Engineer: The site on this target, a DUF7668 domain-containing protein from Variovorax, mixes acidic side chains with aromatic rings and methionines. How does a minibinder cover the greasy parts while accommodating the charges?

The target sequence is MNDEFRAQAYKLLSEFIRAISQDDRQELKNQFNVSEALAEEIQEMVREYYPNEKFSLGIAPFESAFSTEKSKRPNIEFFEMNDSSRWGAECVLWINNKPSEPILHVELFGQTSNLKLQYKYIGS

The starting binder, of 84 residues, is MSELVDQLVEIGREEFEAHVRRQEDSDYFRQRKEDAIREFLDEIDVEELVARLEERREGFPLPFKRFFKWFIAVVKDLVEELQA

Co-folded model of the target and the binder:
């Protein structure tokens, strides 16, 4: 896993989480191919974890996101899938600048210079 | 409709197991879902199918219960695409 891939993947994850936080249906559809049904599923899942209407959704800072020094599980982990054209990613969601229970599961594919993200699910 | 629900639950369980093992092939499982849906396409009321799948999901243990919520959304999209 090279530094360019990590930077591009982190950028995509950040953009995806921002789109979720803002419930930006146009960006979710156009950039991430998230349908209205999937966007509704995502909002329902977020509300189940965080029923309070006021919260700040995010991910770990880039500088520490991949570290295991303080935890057996890094905040962001990549793994090769059996389909060699895809990487799996698991990303701990942060609430109010602190790591929280739910994990974002996505797949990453394409060239590093034009990386794409496909949403899977949010869960523990 | 009962037969389709049973098939989709089985496909979802298989996909989840592959996902947990980090061995999921998304194209394969999309095709599995599509084939099952096409078998019953003229019979599907999409809202009824979603409701039946949600009813089954309520009884599933975590983390499969959460994964299956995603799965239902994907099925809904696929039915609507195929009926269009």
């Amino acid at each position: 896993m090279n530094d360019e891939f990590r930077a591009q993947a982190y950028k995509l994850l950040s953009e995806f989480i921002r789109a979720i936080s803002q419930d930006d249906r146009q960006e979710l559809k156009n950039q991430f191919n998230v349908s209205e049904a999937l966007a509704e599923e995502i909002q329902e899942m977020v509300r189940e974890y965080y029923p309070n209407e006021k919260f700040s959704l995010g991910i770990a800072p880039f500088e520490s996101a991949f570290s295991t020094e303080k935890s057996k599980r890094p905040n962001i982990e990549f793994f090769e899938m059996n389909d060699s054209s895809r990487w799996g990613a698991e990303c701990v969601l942060w609430i109010n600048n602190k790591p929280s229970e739910p994990i974002l599961h996505v797949e990453l594919f394409g060239q590093t210079s034009n990386l794409k993200l496909q949403y899977k699910y949010i869960g523990s | 409709m009962s037969e389709l629900v049973d098939q989709l639950v089985e496909i979802g369980r298989e996909e989840f197991e592959a996902h947990v093992r980090r061995q999921e092939d998304s194209d394969y499982f999309r095709q599995r879902k599509e084939d099952a849906i096409r078998e019953f396409l003229d019979e599907i009321d999409v809202e009824e199918l979603v409701a039946r799948l949600e009813e089954r999901r309520e009884g599933f243990p975590l983390p499969f219960k959460r994964f299956f919520k995603w799965f239902i959304a994907v099925v809904k999209d696929l039915v609507e695409e195929l009926q269009a």

Analyst: All structures and outcomes here are computed, not measured, and each effect comes from comparing predicted interfaces. Every variant is judged against the parent, the best binder so far.

Engineer: Take Val20→Glu/Arg30→Gln, in binder helices 1 and 2. Neither original residue keeps contact with the target.

Analyst: Computed binding goes up, and this becomes the parent. Glu20 grazes target Tyr121, and binder Arg66 gains a hydrogen bond to target Ser124. The benefit may be indirect, and neither substitution can be credited alone.

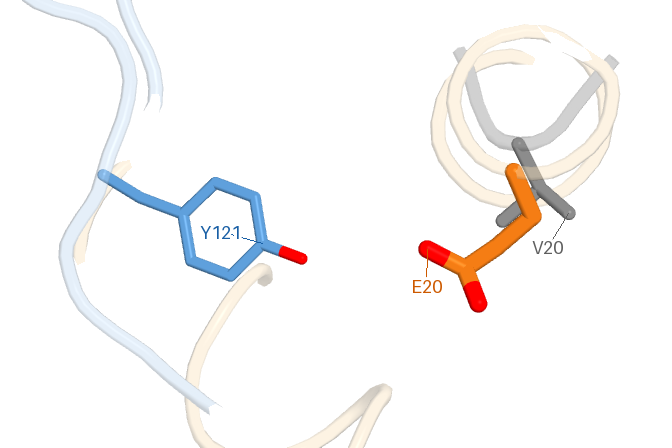
Val20→Glu beside target Tyr121, with the old side chain gray, the new one orange and target residues blue. Only one of the repeated predictions is pictured each time, with dashes for its possible hydrogen bonds; a bond that most other predictions lack is treated as absent in the text.

Engineer: What about Asp27→Asn/Phe67→Tyr? Asp27, in helix 2, lies near the like charge of target Asp83, and Phe67, in helix 4, rests against target Tyr121.

Analyst: This is expected to be a much weaker binder. Asn27 hydrogen-bonds to target Asp83 and Tyr67 keeps the ring contact, but binder Glu15 and Ser26 lose their links to target Lys120 and Glu107. The added hydroxyl may disturb the fit.

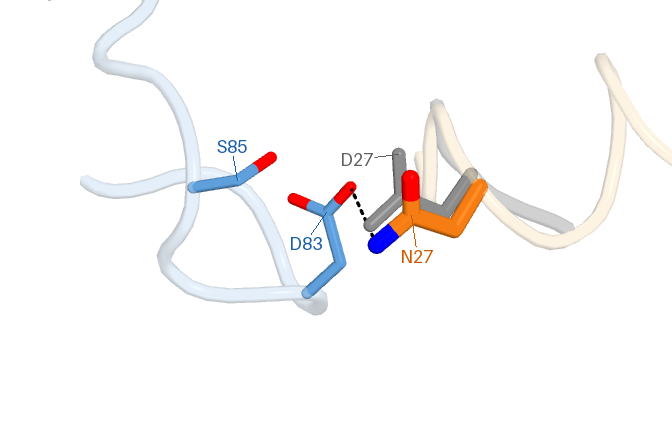
Asp27→Asn near target Asp83 and Ser85, with the old binder laid onto the new pose.

Engineer: And Arg66→Trp/Phe67→Tyr? Arg66, next to that same ring, lies against target Met45 and Tyr49, hydrogen-bonds to Tyr49 and Ser124, and forms a salt bridge with Glu101.

Analyst: Computed binding goes down sharply. Trp66 still covers target Met45 and Tyr49 but makes none of those polar links. Their loss, Tyr67, or both could be responsible.

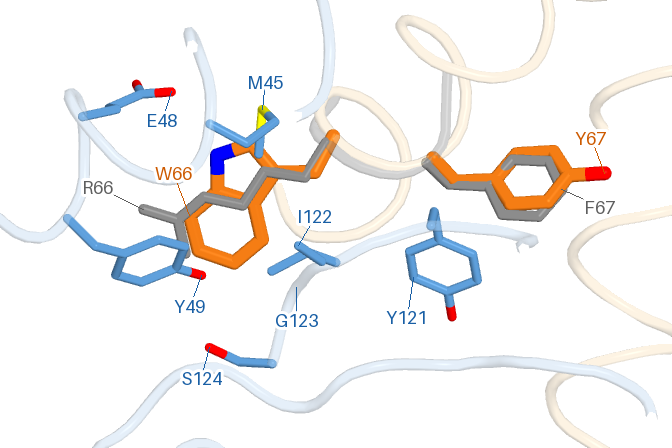
Arg66→Trp/Phe67→Tyr with target Met45, Tyr49, Tyr121 and Ser124.

Engineer: Asp27→Lys/Arg66→Glu reverses two charges, one near target Asp83 and one paired with target Glu101.

Analyst: The variant is expected to be a weaker binder. Lys27 touches target Asp83, while Glu66 retains only target Met45. An acid at binder position 66 probably suits these acidic surroundings poorly.

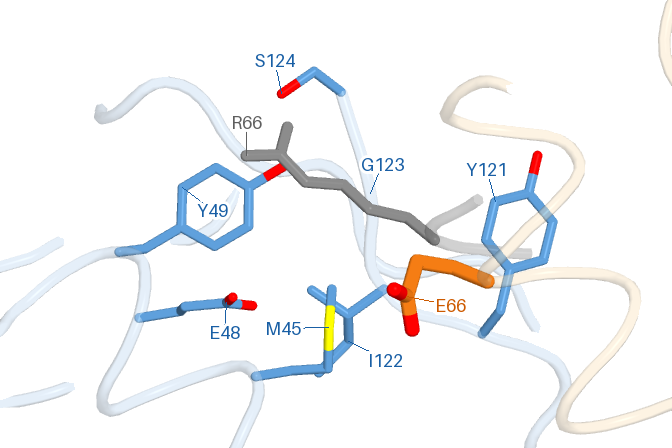
Arg66→Glu among target Met45, Glu48 and Tyr49.

Engineer: How does Phe67→Trp/Trp70→Asp fare? Both original rings touch target Tyr121, and Trp70 also lies against target Tyr119 and Lys120, hydrogen-bonding to the lysine's backbone.

Analyst: Computed binding goes down steeply, and the binder cannot be placed reliably. Plausibly, a small acid cannot replace a broad indole, though the extra bulk at position 67 may also matter.

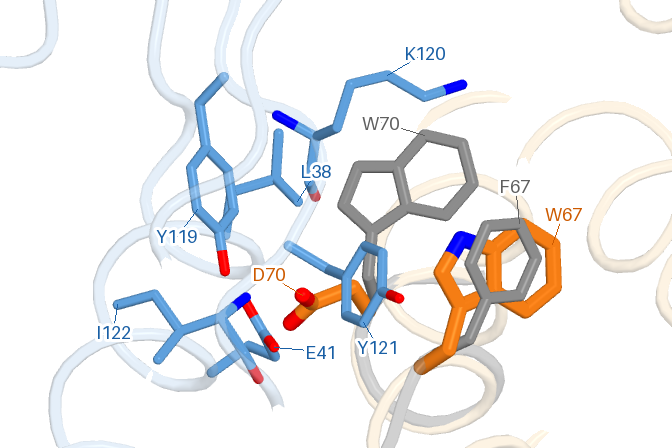
Phe67→Trp/Trp70→Asp laid onto the parent's pose, near target Tyr119, Lys120 and Tyr121.

Engineer: Consider Glu15→Asp/Arg22→His/Glu24→Met. Glu15 in helix 1 and Glu24 in the following loop pair with target Lys120. Arg22 bridges to target Glu77 and Glu90 and leans on Phe79.

Analyst: A much weaker binder is expected. His22 still reaches target Phe79 and Glu90, Met24 contacts target Phe79 and Met81, and Asp15 only brushes Lys120. These contacts apparently fail to repay the lost salt bridges.

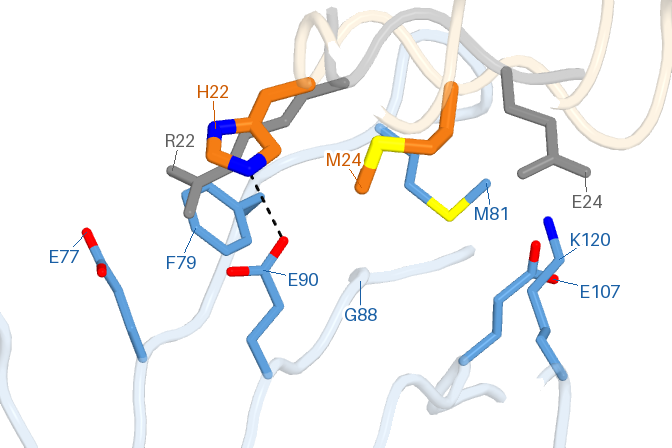
Arg22→His/Glu24→Met with target Glu77, Phe79, Met81, Glu90 and Lys120.

Engineer: Glu15→Leu/Glu24→Ile makes both partners of target Lys120 hydrophobic. What follows?

Analyst: Computed binding goes down a long way. Leu15 has no lasting contact, Ile24 keeps only target Met81, and binder His19 loses its hold on target His105. The lysine probably needs an acidic partner.

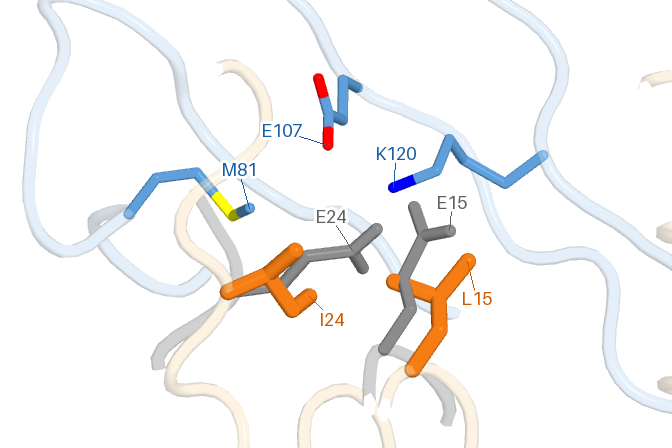
Glu15→Leu/Glu24→Ile near target Met81, Glu107 and Lys120.

Engineer: What of Gln23→Phe/Arg66→Ile/Phe67→Arg? Loop residue Gln23 has a backbone hydrogen bond with target Asn82, while the others cover target Met45, Tyr49 and Tyr121.

Analyst: It is expected to be a far weaker binder. No dependable pose emerges, so blaming the loss of arginine's polar links and phenylalanine's ring is only an inference.

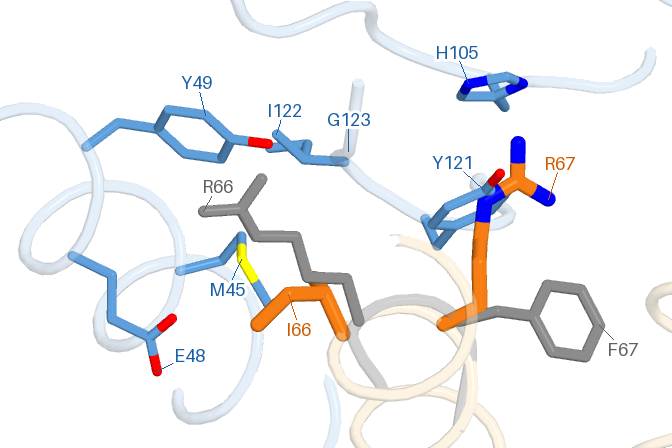
Arg66→Ile/Phe67→Arg laid onto the parent's pose, near target Met45, Tyr49 and Tyr121.

Engineer: Then Trp70→Ala/Asp77→Leu, both in helix 4? Trp70 spans target Tyr119 to Tyr121, and Asp77 hydrogen-bonds to target Ser35.

Analyst: Computed binding goes down heavily. Ala70 reaches only target Tyr119, and Leu77 skims target Asn33. Losing the indole's surface and hydrogen bond is a likely cause, although Leu77 may contribute.

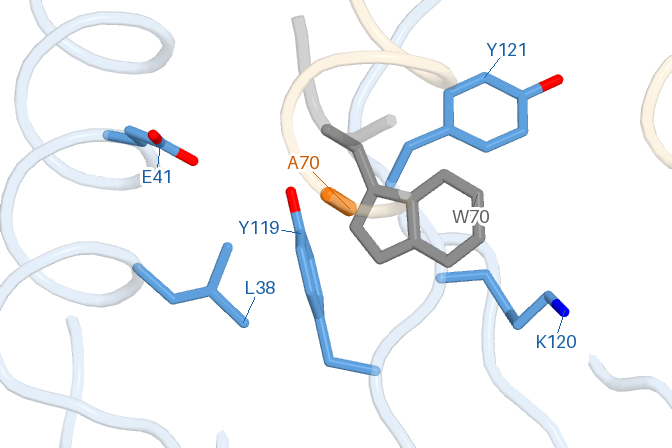
Trp70→Ala beside target Tyr119, Lys120 and Tyr121.

Engineer: Gln23→Asn/Phe60→Met shortens the residue bonded to target Asn82 and replaces a loop residue with no regular target contact.

Analyst: Computed binding is essentially unchanged, so the parent stays. Asn23 just reaches target Asn82, and Met60 remains off the interface. Both positions seem to tolerate these substitutions.

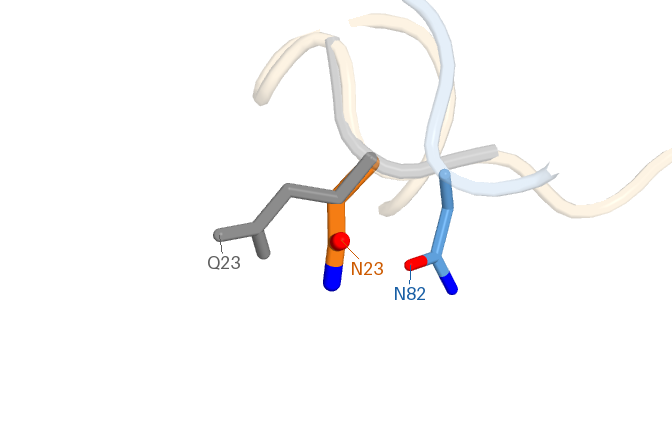
Gln23→Asn beside target Asn82.

Engineer: And Phe67→Tyr/Ala73→Ile? Phe67 meets target Tyr121, and Ala73, further along helix 4, sits against target Ala37 and Leu38.

Analyst: The expectation is a much weaker binder. Ile73 touches only target Leu38, while Tyr67 adds contact with target Lys120, which loses its bridge to binder Glu15. Either larger side chain could be displacing the helix.

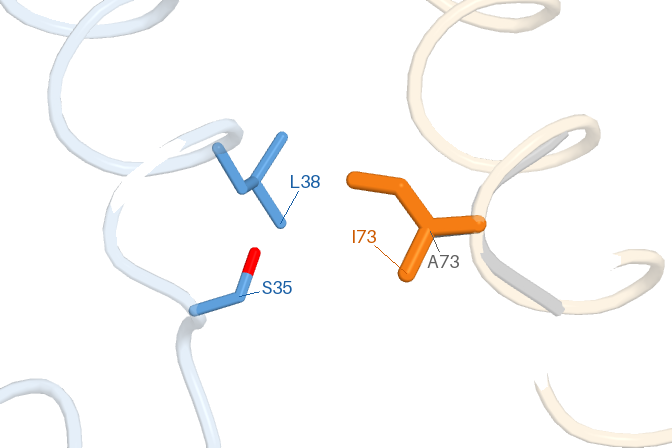
Ala73→Ile near target Ser35 and Leu38, with the old binder laid onto the new pose.

Engineer: Glu15→Asp/Phe67→Tyr/Ala73→Gly alters the partners of target Lys120, Tyr121, Ala37 and Leu38. What happens?

Analyst: Computed binding goes down greatly, with no trustworthy pose to inspect. Glycine may loosen the helix, but Tyr67 is a recurring suspect, since every variant carrying it fares much worse.

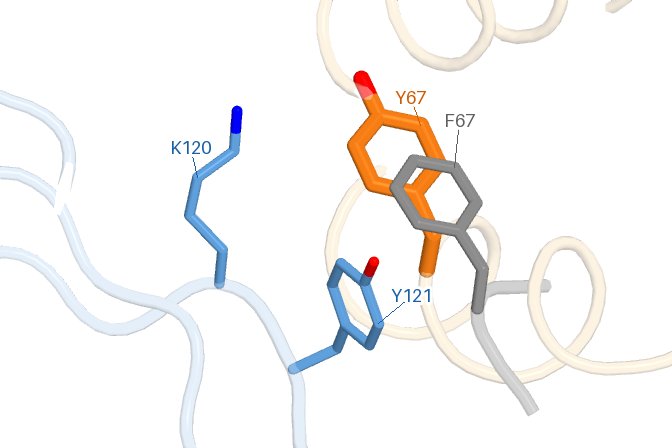
Phe67→Tyr with target Lys120 and Tyr121.

Engineer: How about Glu24→Arg/Ser26→Asn? Glu24 pairs with target Lys120 and touches Met81, close to acidic Glu107. Binder Ser26, in helix 2, hydrogen-bonds to that glutamate.

Analyst: This is expected to be a weaker binder. Arg24 keeps target Met81, and Asn26 hydrogen-bonds to target Glu107 and Lys120. The lysine loses its salt bridges, however, which probably outweighs any relief of repulsion.

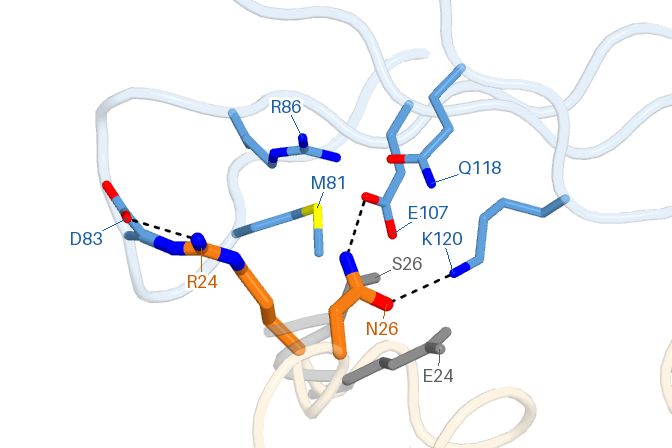
Glu24→Arg/Ser26→Asn with target Met81, Glu107 and Lys120.

Engineer: Take Arg66→Ala/Asp77→Leu. The arginine bonds to target Tyr49, Glu101 and Ser124, and the aspartate to target Ser35.

Analyst: Computed binding goes down. The binder shifts, with Ala66 against target Met45 and Tyr121 and Leu77 making no stable contact. The original polar links may help position helix 4.

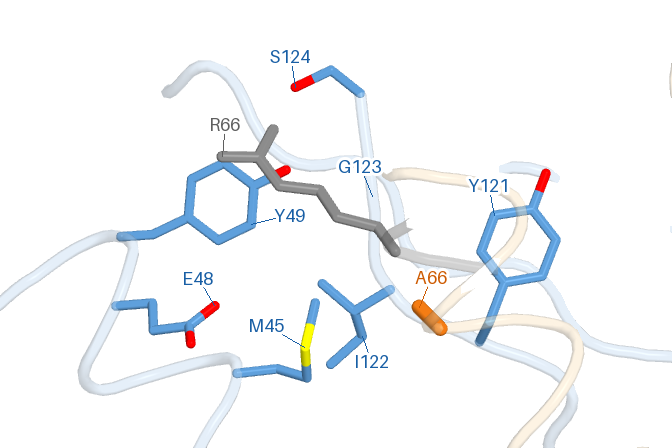
Arg66→Ala among target Met45, Tyr49, Tyr121 and Ser124.

Engineer: What does Leu41→Glu/Leu82→Ala do? These binder leucines, in a loop and helix 4, have no persistent target contact.

Analyst: It is expected to be a stronger binder and becomes the parent. Neither new residue engages the target, so the contacts do not explain the gain.

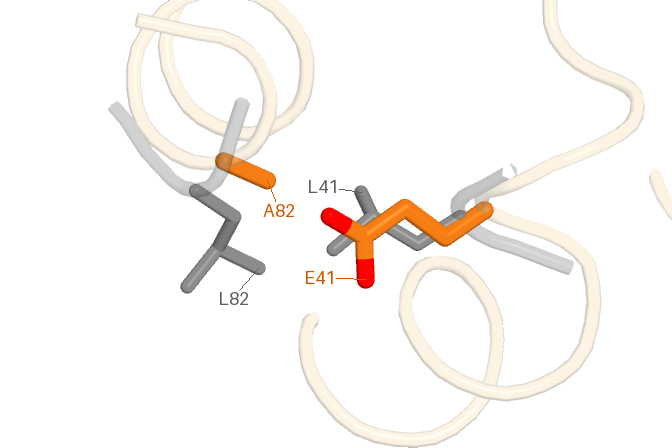
Leu41→Glu/Leu82→Ala, with no target residue close enough to draw.

Engineer: And Glu15→Gln/Asp25→Asn/Asp27→Glu? Glu15 pairs with target Lys120, while Asp25, in the loop, and Asp27 both lie near target Asp83.

Analyst: Computed binding goes up, and these substitutions are kept. Asn25 rests against target Asp83, and Glu27 makes a backbone hydrogen bond with it despite their like charges. Gln15 hardly reaches target Lys120, but binder Glu24 keeps its bridge there and gains a backbone hydrogen bond with target Asn82. Reduced repulsion may let the loop settle, though no substitution is isolated.

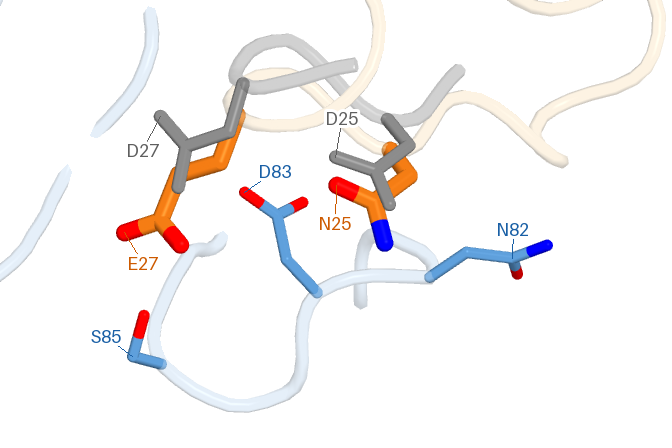
Asp25→Asn/Asp27→Glu beside target Asn82, Asp83 and Ser85.

Engineer: Which design is best overall?

Analyst: That variant, which carries Glu15→Gln/Val20→Glu/Asp25→Asn/Asp27→Glu/Arg30→Gln/Leu41→Glu/Leu82→Ala. It is expected to be a much stronger binder than the start, and its interface is predicted with confidence.

Its sequence is MSELVDQLVEIGREQFEAHERRQENSEYFQQRKEDAIREFEDEIDVEELVARLEERREGFPLPFKRFFKWFIAVVKDLVEEAQA

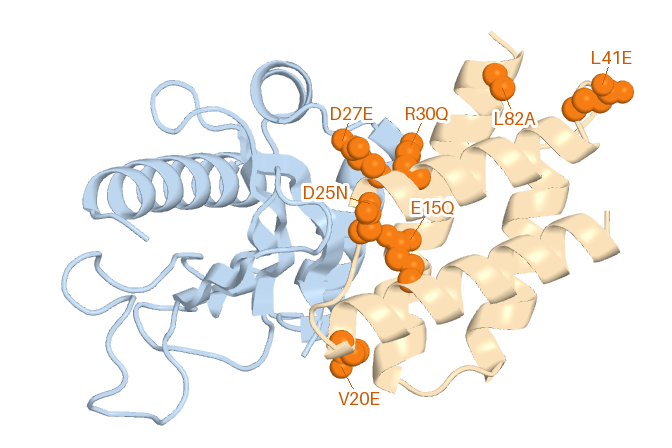
The final complex, with the target pale blue, the binder pale orange and side chains that differ from the start as orange spheres.

Engineer: So what does this target want from a binder?

Analyst: On binder helix 4, the predictions favor Phe67 and Trp70 against the target strand from Tyr119 to Tyr121, and a long hydrogen-bond donor, Arg66, beside target Tyr49. Small Ala73 fits against target Ala37 and Leu38, while binder Lys69 and Asp77 give target Glu44 and Ser35 polar partners.

Elsewhere, they favor His19 against target His105, positive Arg22 by target Glu77 and Glu90, acidic Glu24 by target Lys120, neutral Asn25 by target Asp83, and Ser26 bonding to target Glu107. The charge at binder position 15 appears dispensable when Glu24 remains.

They argue against tyrosine at binder position 67, replacing Arg66 or Trp70, and leaving target Lys120 without an acid. Because the substitutions come in groups, each single-position preference remains an inference.